# Editing a minibinder against flavodoxin

A phenylalanine juts from a helix of the target, a flavodoxin from Bacillota, and meets side chains from the first two helices of a 71-residue minibinder. Beside it lies a hydrophobic patch, and beyond that a more polar surface with an arginine and a glycine-rich loop.

Target sequence: MKTVIVYYSYRGTTKKYSESLSKETGADIFEVQALKRKSIFGVALTECPKSLMQKPTKIQSINLDLSGYQKIILAFPLWAGFPAPTFNNIVNILPSGKEVEIIIISGGGITKPENKEKIIALVNKTGSTVVNYKDVLNTNVK

Starting binder: SEDDEEKLEIWKEVYEKNKEEIIKAALERVKGKSDDPDEIQETIDDKFLTLLFKNRGSVEKEFERRKKARQ

The two are predicted to dock like this:
């Protein structure tokens, strides 16, 4: 099964997790980069509202064809109870008919159930299927 | 913009006013689990973002108060 890990990392913990998973599984790996890295104050002011509303943000151009993969792993931090808004950019270009695994790395290590339902629904709307959702406590990333 | 810069200053003031409590809470969260600076800082960020979102209406009100006072 051809698999890719698509991730966004702000402090590096999601990157560390994703790189380790890539080595373990042999999956391809791709980093989504925000157009500009904002301070935590800028994140709070502009990015957290986008996360909460499940809206995209400005990202650097993506040169990745997701249609060639059968499984897509989305690894993202949790901001304001939802994945960072770069997640929404990827969902907007997600092909149909794929298996999707969602991995959320956070300091709390849990996505609230009602938010998890909305996150899964957003992905399933693309015609792909969420086959796993994993909450990861950032201190457990090795 | 000048408005965005002043809003960021108010956000920084909220952070400074609460940072000791936020840091203490974050250190308790990671106690015995991690000494990694990036994990500690991410935990601080998470708690700060929670505080900021709870107080975003108050920040907008303070911004408008300061803007009016400049007239």
């Amino acid at each position: 099964m051809k698999t890719v890990i698509v991730y966004y990392s702000y402090r590096g913990t999601t990157k560390k997790y994703s790189e380790s998973l890539s080595k373990e599984t042999g999956a391809d790996i791709f980093e989504v980069q925000a157009l500009k890295r904002k301070s935590i104050f800028g994140v709070a002011l502009t990015e957290c509202p986008k996360s909460l509303m499940q809206k995209p943000t400005k990202i650097q151009s993506i040169n990745l064809d997701l249609s060639g993969y059968q499984k897509i792993i989305l690894a993202f931090p949790l901001w304001a109870g939802f994945p960072a808004p770069t997640f929404n950019n990827i969902v907007n270009i997600l092909p149909s008919g794929k298996e999707v695994e969602i991995i959320i790395i956070s300091g709390g290590g849990i996505t609230k159930p009602e938010n998890k339902e909305k996150i899964i629904a957003l992905v399933n709307k693309t015609g792909s299927t969420v086959v796993n959702y994993k909450d990861v406590l950032n201190t457990n990333v090795k | 913009s000048e408005d965005d810069e002043e809003k960021l200053e108010i956000w920084k003031e909220v952070y400074e006013k609460n940072k000791e409590e936020i840091i203490k809470a974050a250190l308790e969260r990671v106690k015995g689990k991690s000494d990694d600076p990036d994990e500690i800082q991410e935990t601080i960020d998470d708690k700060f973002l929670t505080l900021l979102f709870k107080n975003r209406g108050s920040v907008e009100k303070e911004f408008e108060r300061r803007k009016k006072a400049r007239q």

Every structure and outcome here is a computed prediction, with nothing measured at the bench. Edits always name binder residues, and each variant is built on the running best and compared with it.

## 1. Glu42His

Glu42His ranks worse than the start and is dropped. In the binder's second helix, Glu42 lies against target Arg11 and Thr13 and hydrogen-bonds to Thr13 and Asn138. The variant cannot be placed with confidence, so losing those bonds is only a possible cause.

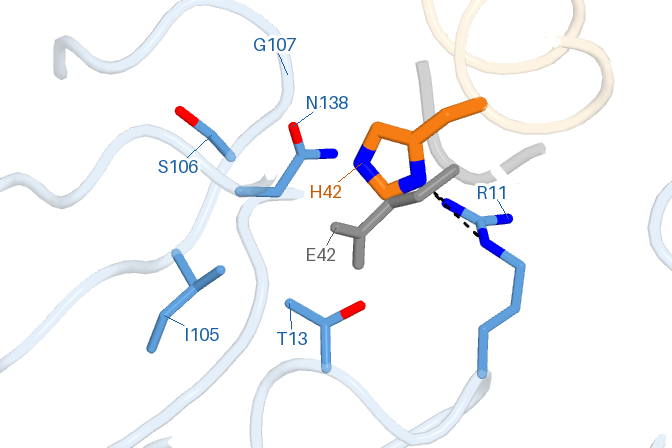
Glu42His, old side chain gray and new orange, with target residues including Arg11, Thr13 and Asn138 in blue. The close-ups each come from a single predicted structure, whose polar contacts are dashed; only those that persist from model to model count as bonds in the text.

## 2. Asp46Pro+Leu52Val

Asp46Pro+Leu52Val ranks worse, leaving the start in place. Binder Asp46 hydrogen-bonds to the backbone of target Gly107, and binder Leu52 rests on target Ala44. No reliable arrangement emerges for the variant. Proline may distort the second helix, but its effect cannot be separated from the valine's.

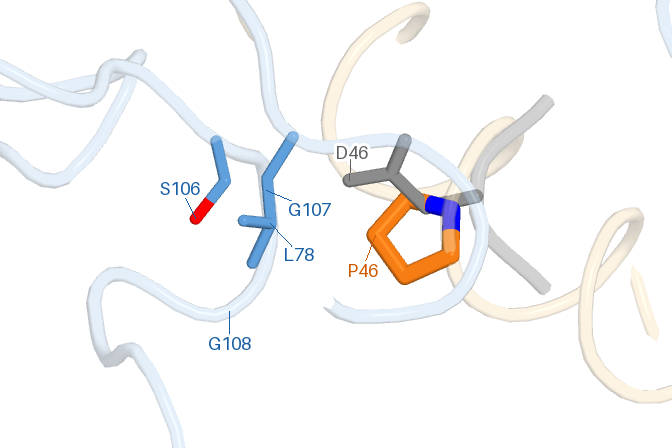
Asp46Pro near target Ser106, Gly107 and Gly108, with the variant laid onto the earlier pose.

## 3. Phe48Ile

Phe48Ile ranks better and becomes the running best. The phenylalanine, in the second helix, touches target Ile40 and Phe41. Isoleucine keeps only Ile40, while binder Leu52 now reaches Phe41. A smaller hydrophobic side chain may let its neighbors settle more comfortably around the target's ring.

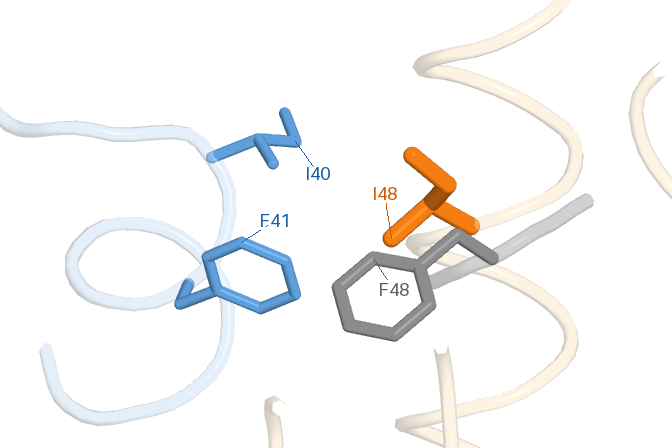
Phe48Ile beside target Ile40 and Phe41.

## 4. Lys7Trp+Lys33Ala

With Lys7Trp+Lys33Ala, the design ranks far worse, and neither edit stays. Lys7, in the binder's first helix, leans on target Leu45, and Lys33, in the following loop, on target Thr139. The new placement is uncertain. Added bulk at one site or lost reach at the other could be responsible.

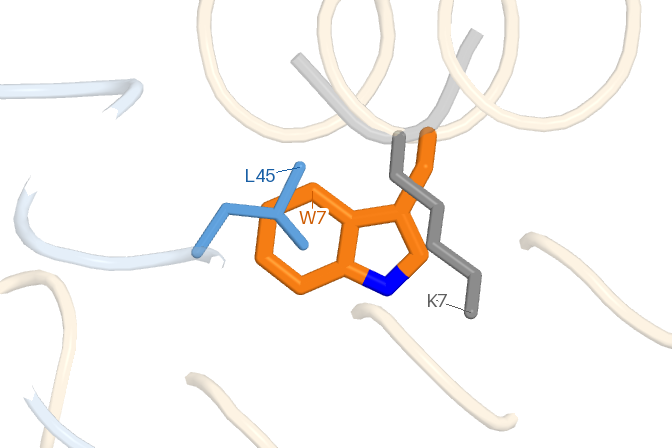
Lys7Trp near target Leu45, with the variant laid onto the earlier pose.

## 5. Lys33Tyr+Asp36Glu

Lys33Tyr+Asp36Glu ranks far worse and is discarded. In the binder's loop, Lys33 meets target Thr139 and Asp36 forms a salt bridge with target Lys16. Glutamate keeps the charge but extends it, and tyrosine replaces a flexible chain with a ring. Without a dependable pose, neither can be singled out.

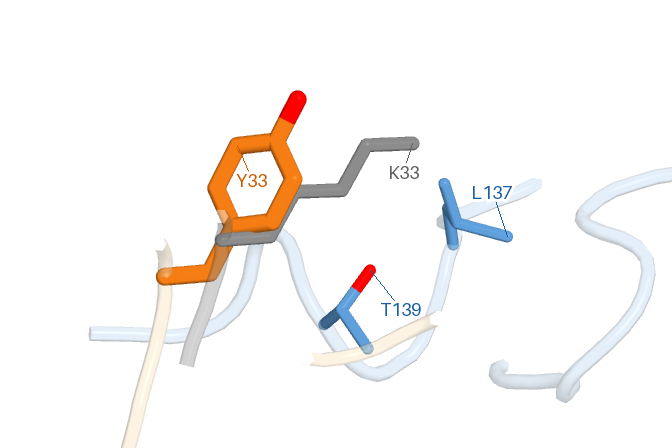
Lys33Tyr beside target Leu137 and Thr139.

## 6. Lys33Ile+Glu39Asp

The pair Lys33Ile+Glu39Asp ranks worse, so the running best holds. Beforehand, binder Lys33 touches target Thr139, while Glu39, early in the second helix, only grazes target Thr13, Lys16, Asn138, Thr139 and Val141. Both replacements are shorter, but the model is too uncertain to show what they touch.

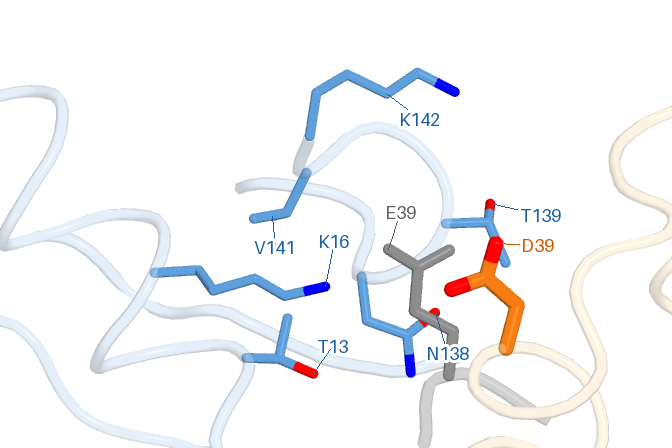
Glu39Asp near target Lys16, Asn138, Thr139 and Val141.

## 7. Tyr15Thr+Leu52Gln

Tyr15Thr+Leu52Gln ranks worse and is set aside. In the first helix, Thr15 keeps the tyrosine's contact with target Phe41 and adds Leu45. Binder Gln52 stays on target Ala44 but trades Phe41 for Cys48.

The pose also shifts. Binder Asp4 gains a salt bridge to target Lys55, and binder Leu8 reaches target Pro49 and Met53. Meanwhile, binder Leu8 and Lys12 leave target Phe41, and binder Lys7 leaves target Leu45. The gains apparently do not make up for looser wrapping of Phe41.

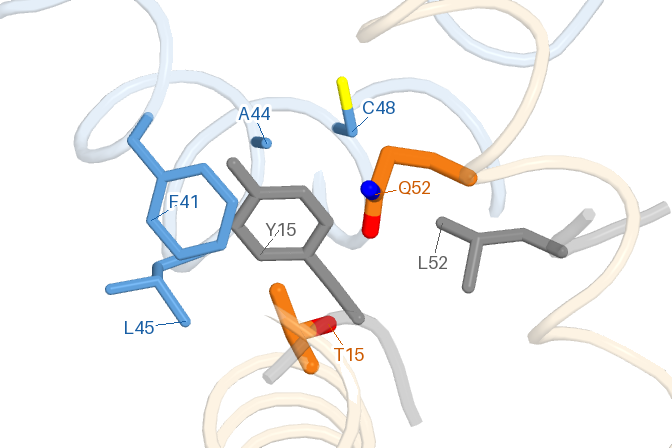
Tyr15Thr+Leu52Gln with target Phe41, Ala44, Leu45 and Cys48, the old binder laid onto the new pose.

## 8. Glu39Ile

Glu39Ile ranks far better and joins Phe48Ile in the running best. Where glutamate merely brushes the surface, isoleucine sits against target Asn138 and Thr139. Polar residues also offer carbon atoms to pack against, and a branched hydrocarbon probably covers them without the cost of stripping water from a charge.

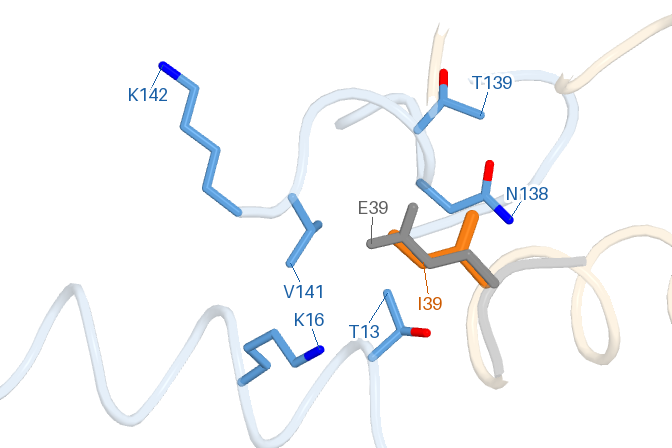
Glu39Ile near target Asn138, Thr139 and Val141.

## 9. Tyr15Trp+Glu42Asn

The variant carrying Tyr15Trp+Glu42Asn ranks far worse and is not kept. Binder Trp15 touches target Phe41, as the tyrosine does. Binder Asn42 retains target Arg11, but its hydrogen bond goes to Thr13 instead of Asn138, and packing against Thr13 disappears. Binder Ser34 also loses target Thr139. Asparagine may be too short here, though the tryptophan could contribute.

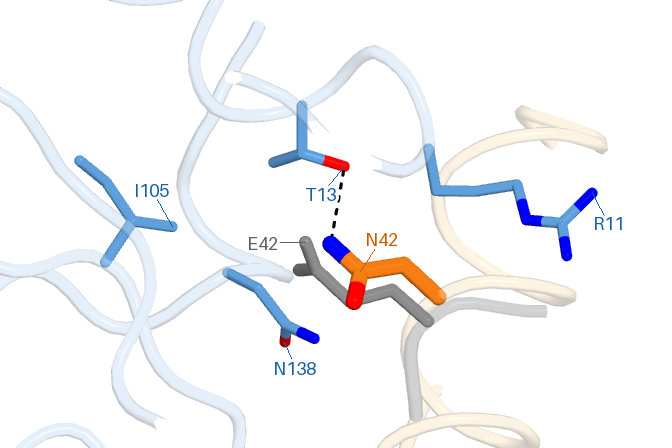
Glu42Asn among target Arg11, Thr13, Ile105 and Asn138.

## 10. Asp45Thr

Asp45Thr ranks far worse, so aspartate stays. From the second helix, Asp45 forms a salt bridge with target Arg11 and touches Ile40. Threonine contacts target Tyr10, Arg11 and Ile40 and hydrogen-bonds to Arg11, while binder Ser34 loses target Thr139. A neutral hydrogen bond seems a poor substitute for the charge pair, even with broader packing.

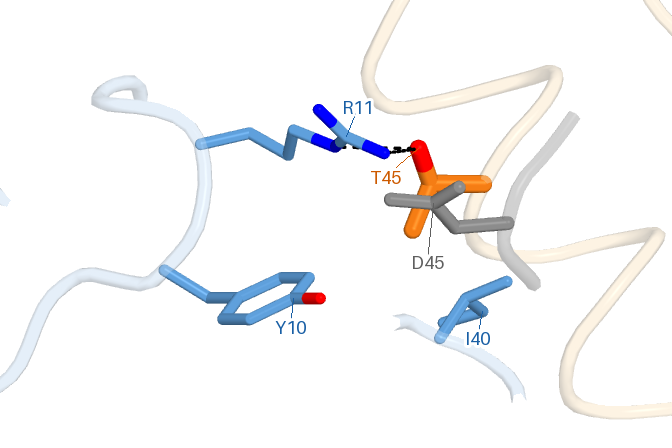
Asp45Thr beside target Tyr10, Arg11 and Ile40.

## 11. Ile39Ser+Asp45Trp

Ile39Ser+Asp45Trp ranks far worse and is dropped. It removes both the isoleucine lying against target Asn138 and Thr139 and the charge paired with target Arg11. No trustworthy pose results. Variants 8 and 10 suggest that either loss could matter.

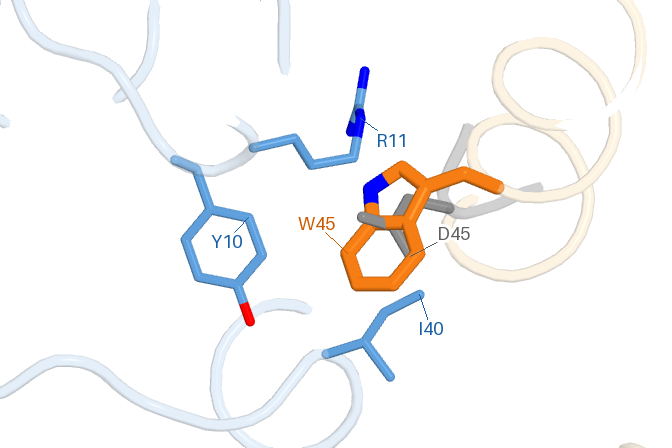
Asp45Trp beside target Tyr10, Arg11 and Ile40.

## 12. Trp11Tyr+Glu42His

Trp11Tyr+Glu42His ranks far better, and both edits are carried forward. In the first helix, Tyr11 keeps the tryptophan's contact with target Leu45 and exchanges Ala44 for Phe41. Binder His42 still lies against target Arg11 and Thr13, adds packing with Ile105, Ser106 and Asn138, and hydrogen-bonds to Thr13 rather than Asn138.

The histidine ring may fill this polar site more fully, yet the same edit ranks worse alone in variant 1. The gain could come from Tyr11, or histidine may need the company of binder Tyr11, Ile39 or Ile48.

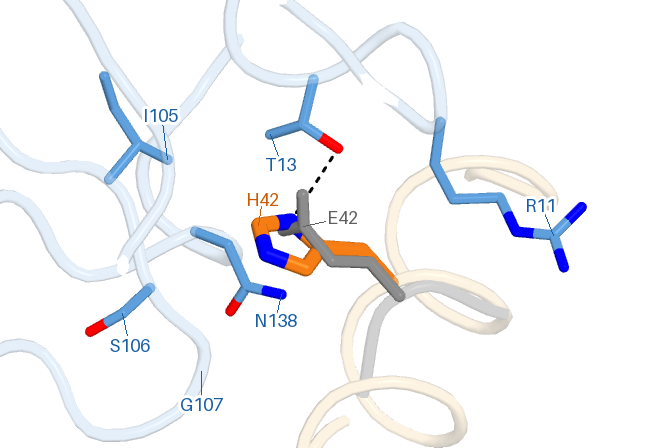
Glu42His among target Arg11, Thr13, Ile105, Ser106 and Asn138.

## 13. Asp46Ala

Asp46Ala ranks about the same and is not adopted. Alanine gives up the hydrogen bond to target Gly107 but still touches that residue. Binder Arg29 gains target Gly108 and binder His42 gains Gly107, while binder Val30 loses target Thr139. The bond appears dispensable, perhaps because the new packing compensates.

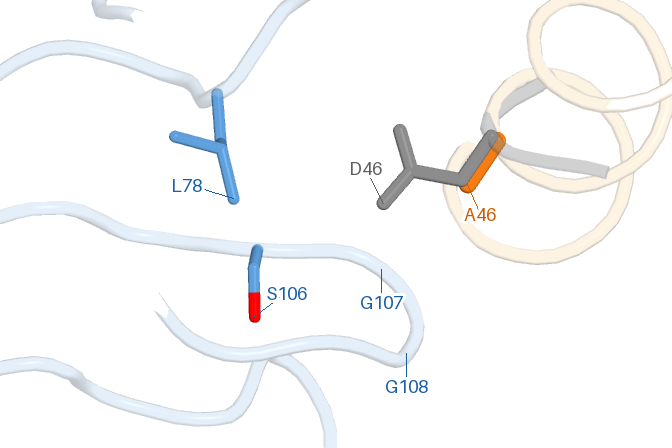
Asp46Ala near target Leu78, Ser106, Gly107 and Gly108.

## 14. Phe53Tyr

Phe53Tyr leaves the ranking essentially level, and phenylalanine stays. In the second helix, Phe53 contacts target Cys48, Pro49, Leu52 and Ala80. Tyrosine keeps only target Leu52, while binder Tyr11 picks up target Ala44. The contacts do not explain why the lost packing costs so little.

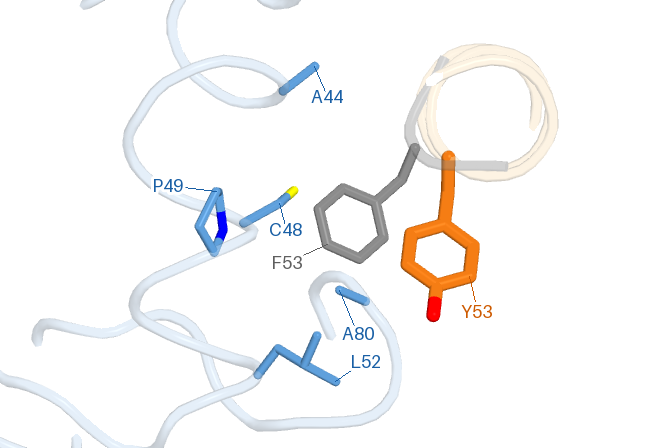
Phe53Tyr near target Cys48, Pro49, Leu52 and Ala80.

## 15. Leu49Trp

Leu49Trp ranks far worse and is discarded. Leu49 projects from the second helix into a hydrophobic pocket formed by target Ile40, Val43, Ala44, Cys48 and Trp79. The variant has no convincing placement, plausibly because an indole is too large for that space.

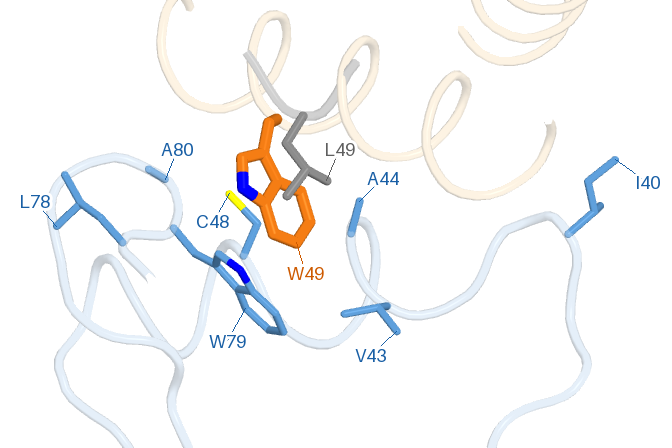
Leu49Trp among target Ile40, Val43, Ala44, Cys48 and Trp79.

## 16. Arg29Ser

After Arg29Ser the ranking is about unchanged, and the running best stands. From the first helix, Arg29 hydrogen-bonds to the backbone of target Gly107, whereas serine makes no consistent contact with the target. That bond seems to add little, at least while binder Asp46 is present.

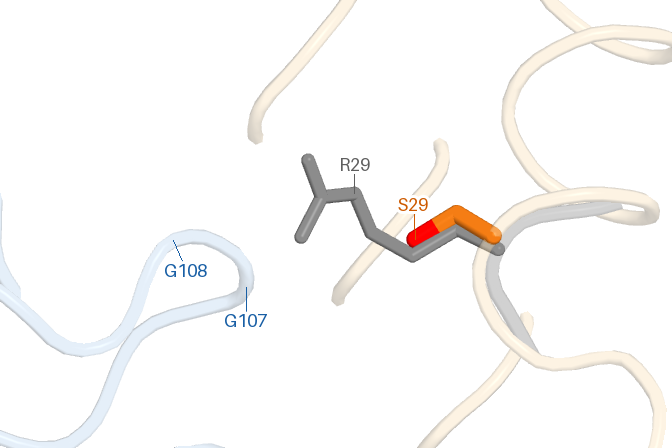
Arg29Ser near target Gly107 and Gly108.

## The final design and the target's preferences

The overall best is variant 12, carrying Trp11Tyr+Glu39Ile+Glu42His+Phe48Ile. It ranks far better than the start, and its interface is predicted with confidence.

Final binder: SEDDEEKLEIYKEVYEKNKEEIIKAALERVKGKSDDPDIIQHTIDDKILTLLFKNRGSVEKEFERRKKARQ

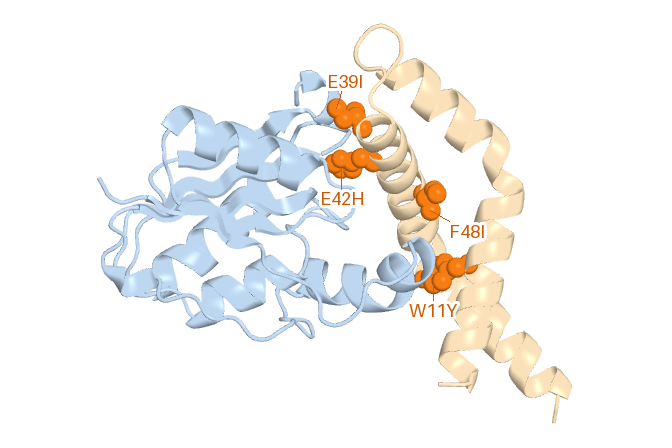
The final complex, with the target pale blue, the binder pale orange and side chains that differ from the start as orange spheres.

On the hydrophobic side of the site, the predictions favor moderately sized side chains: binder Leu49 in the pocket by target Trp79, and binder Ile48 against target Ile40. They also appear to favor keeping target Phe41 surrounded, here by binder Leu8, Tyr11, Lys12, Tyr15 and Leu52.

On the polar side, they favor a negative charge at binder position 45, facing target Arg11, and a branched hydrophobic residue at position 39, against target Asn138 and Thr139. Histidine at position 42 is supported only alongside the other retained edits. Binder positions 29, 46 and 53 are more forgiving, separately accepting serine, alanine and tyrosine.

The predictions argue against tryptophan at position 49 and neutral threonine at 45. Proline in the second helix and replacements of binder Lys33 also look best avoided, although that evidence comes only from paired edits.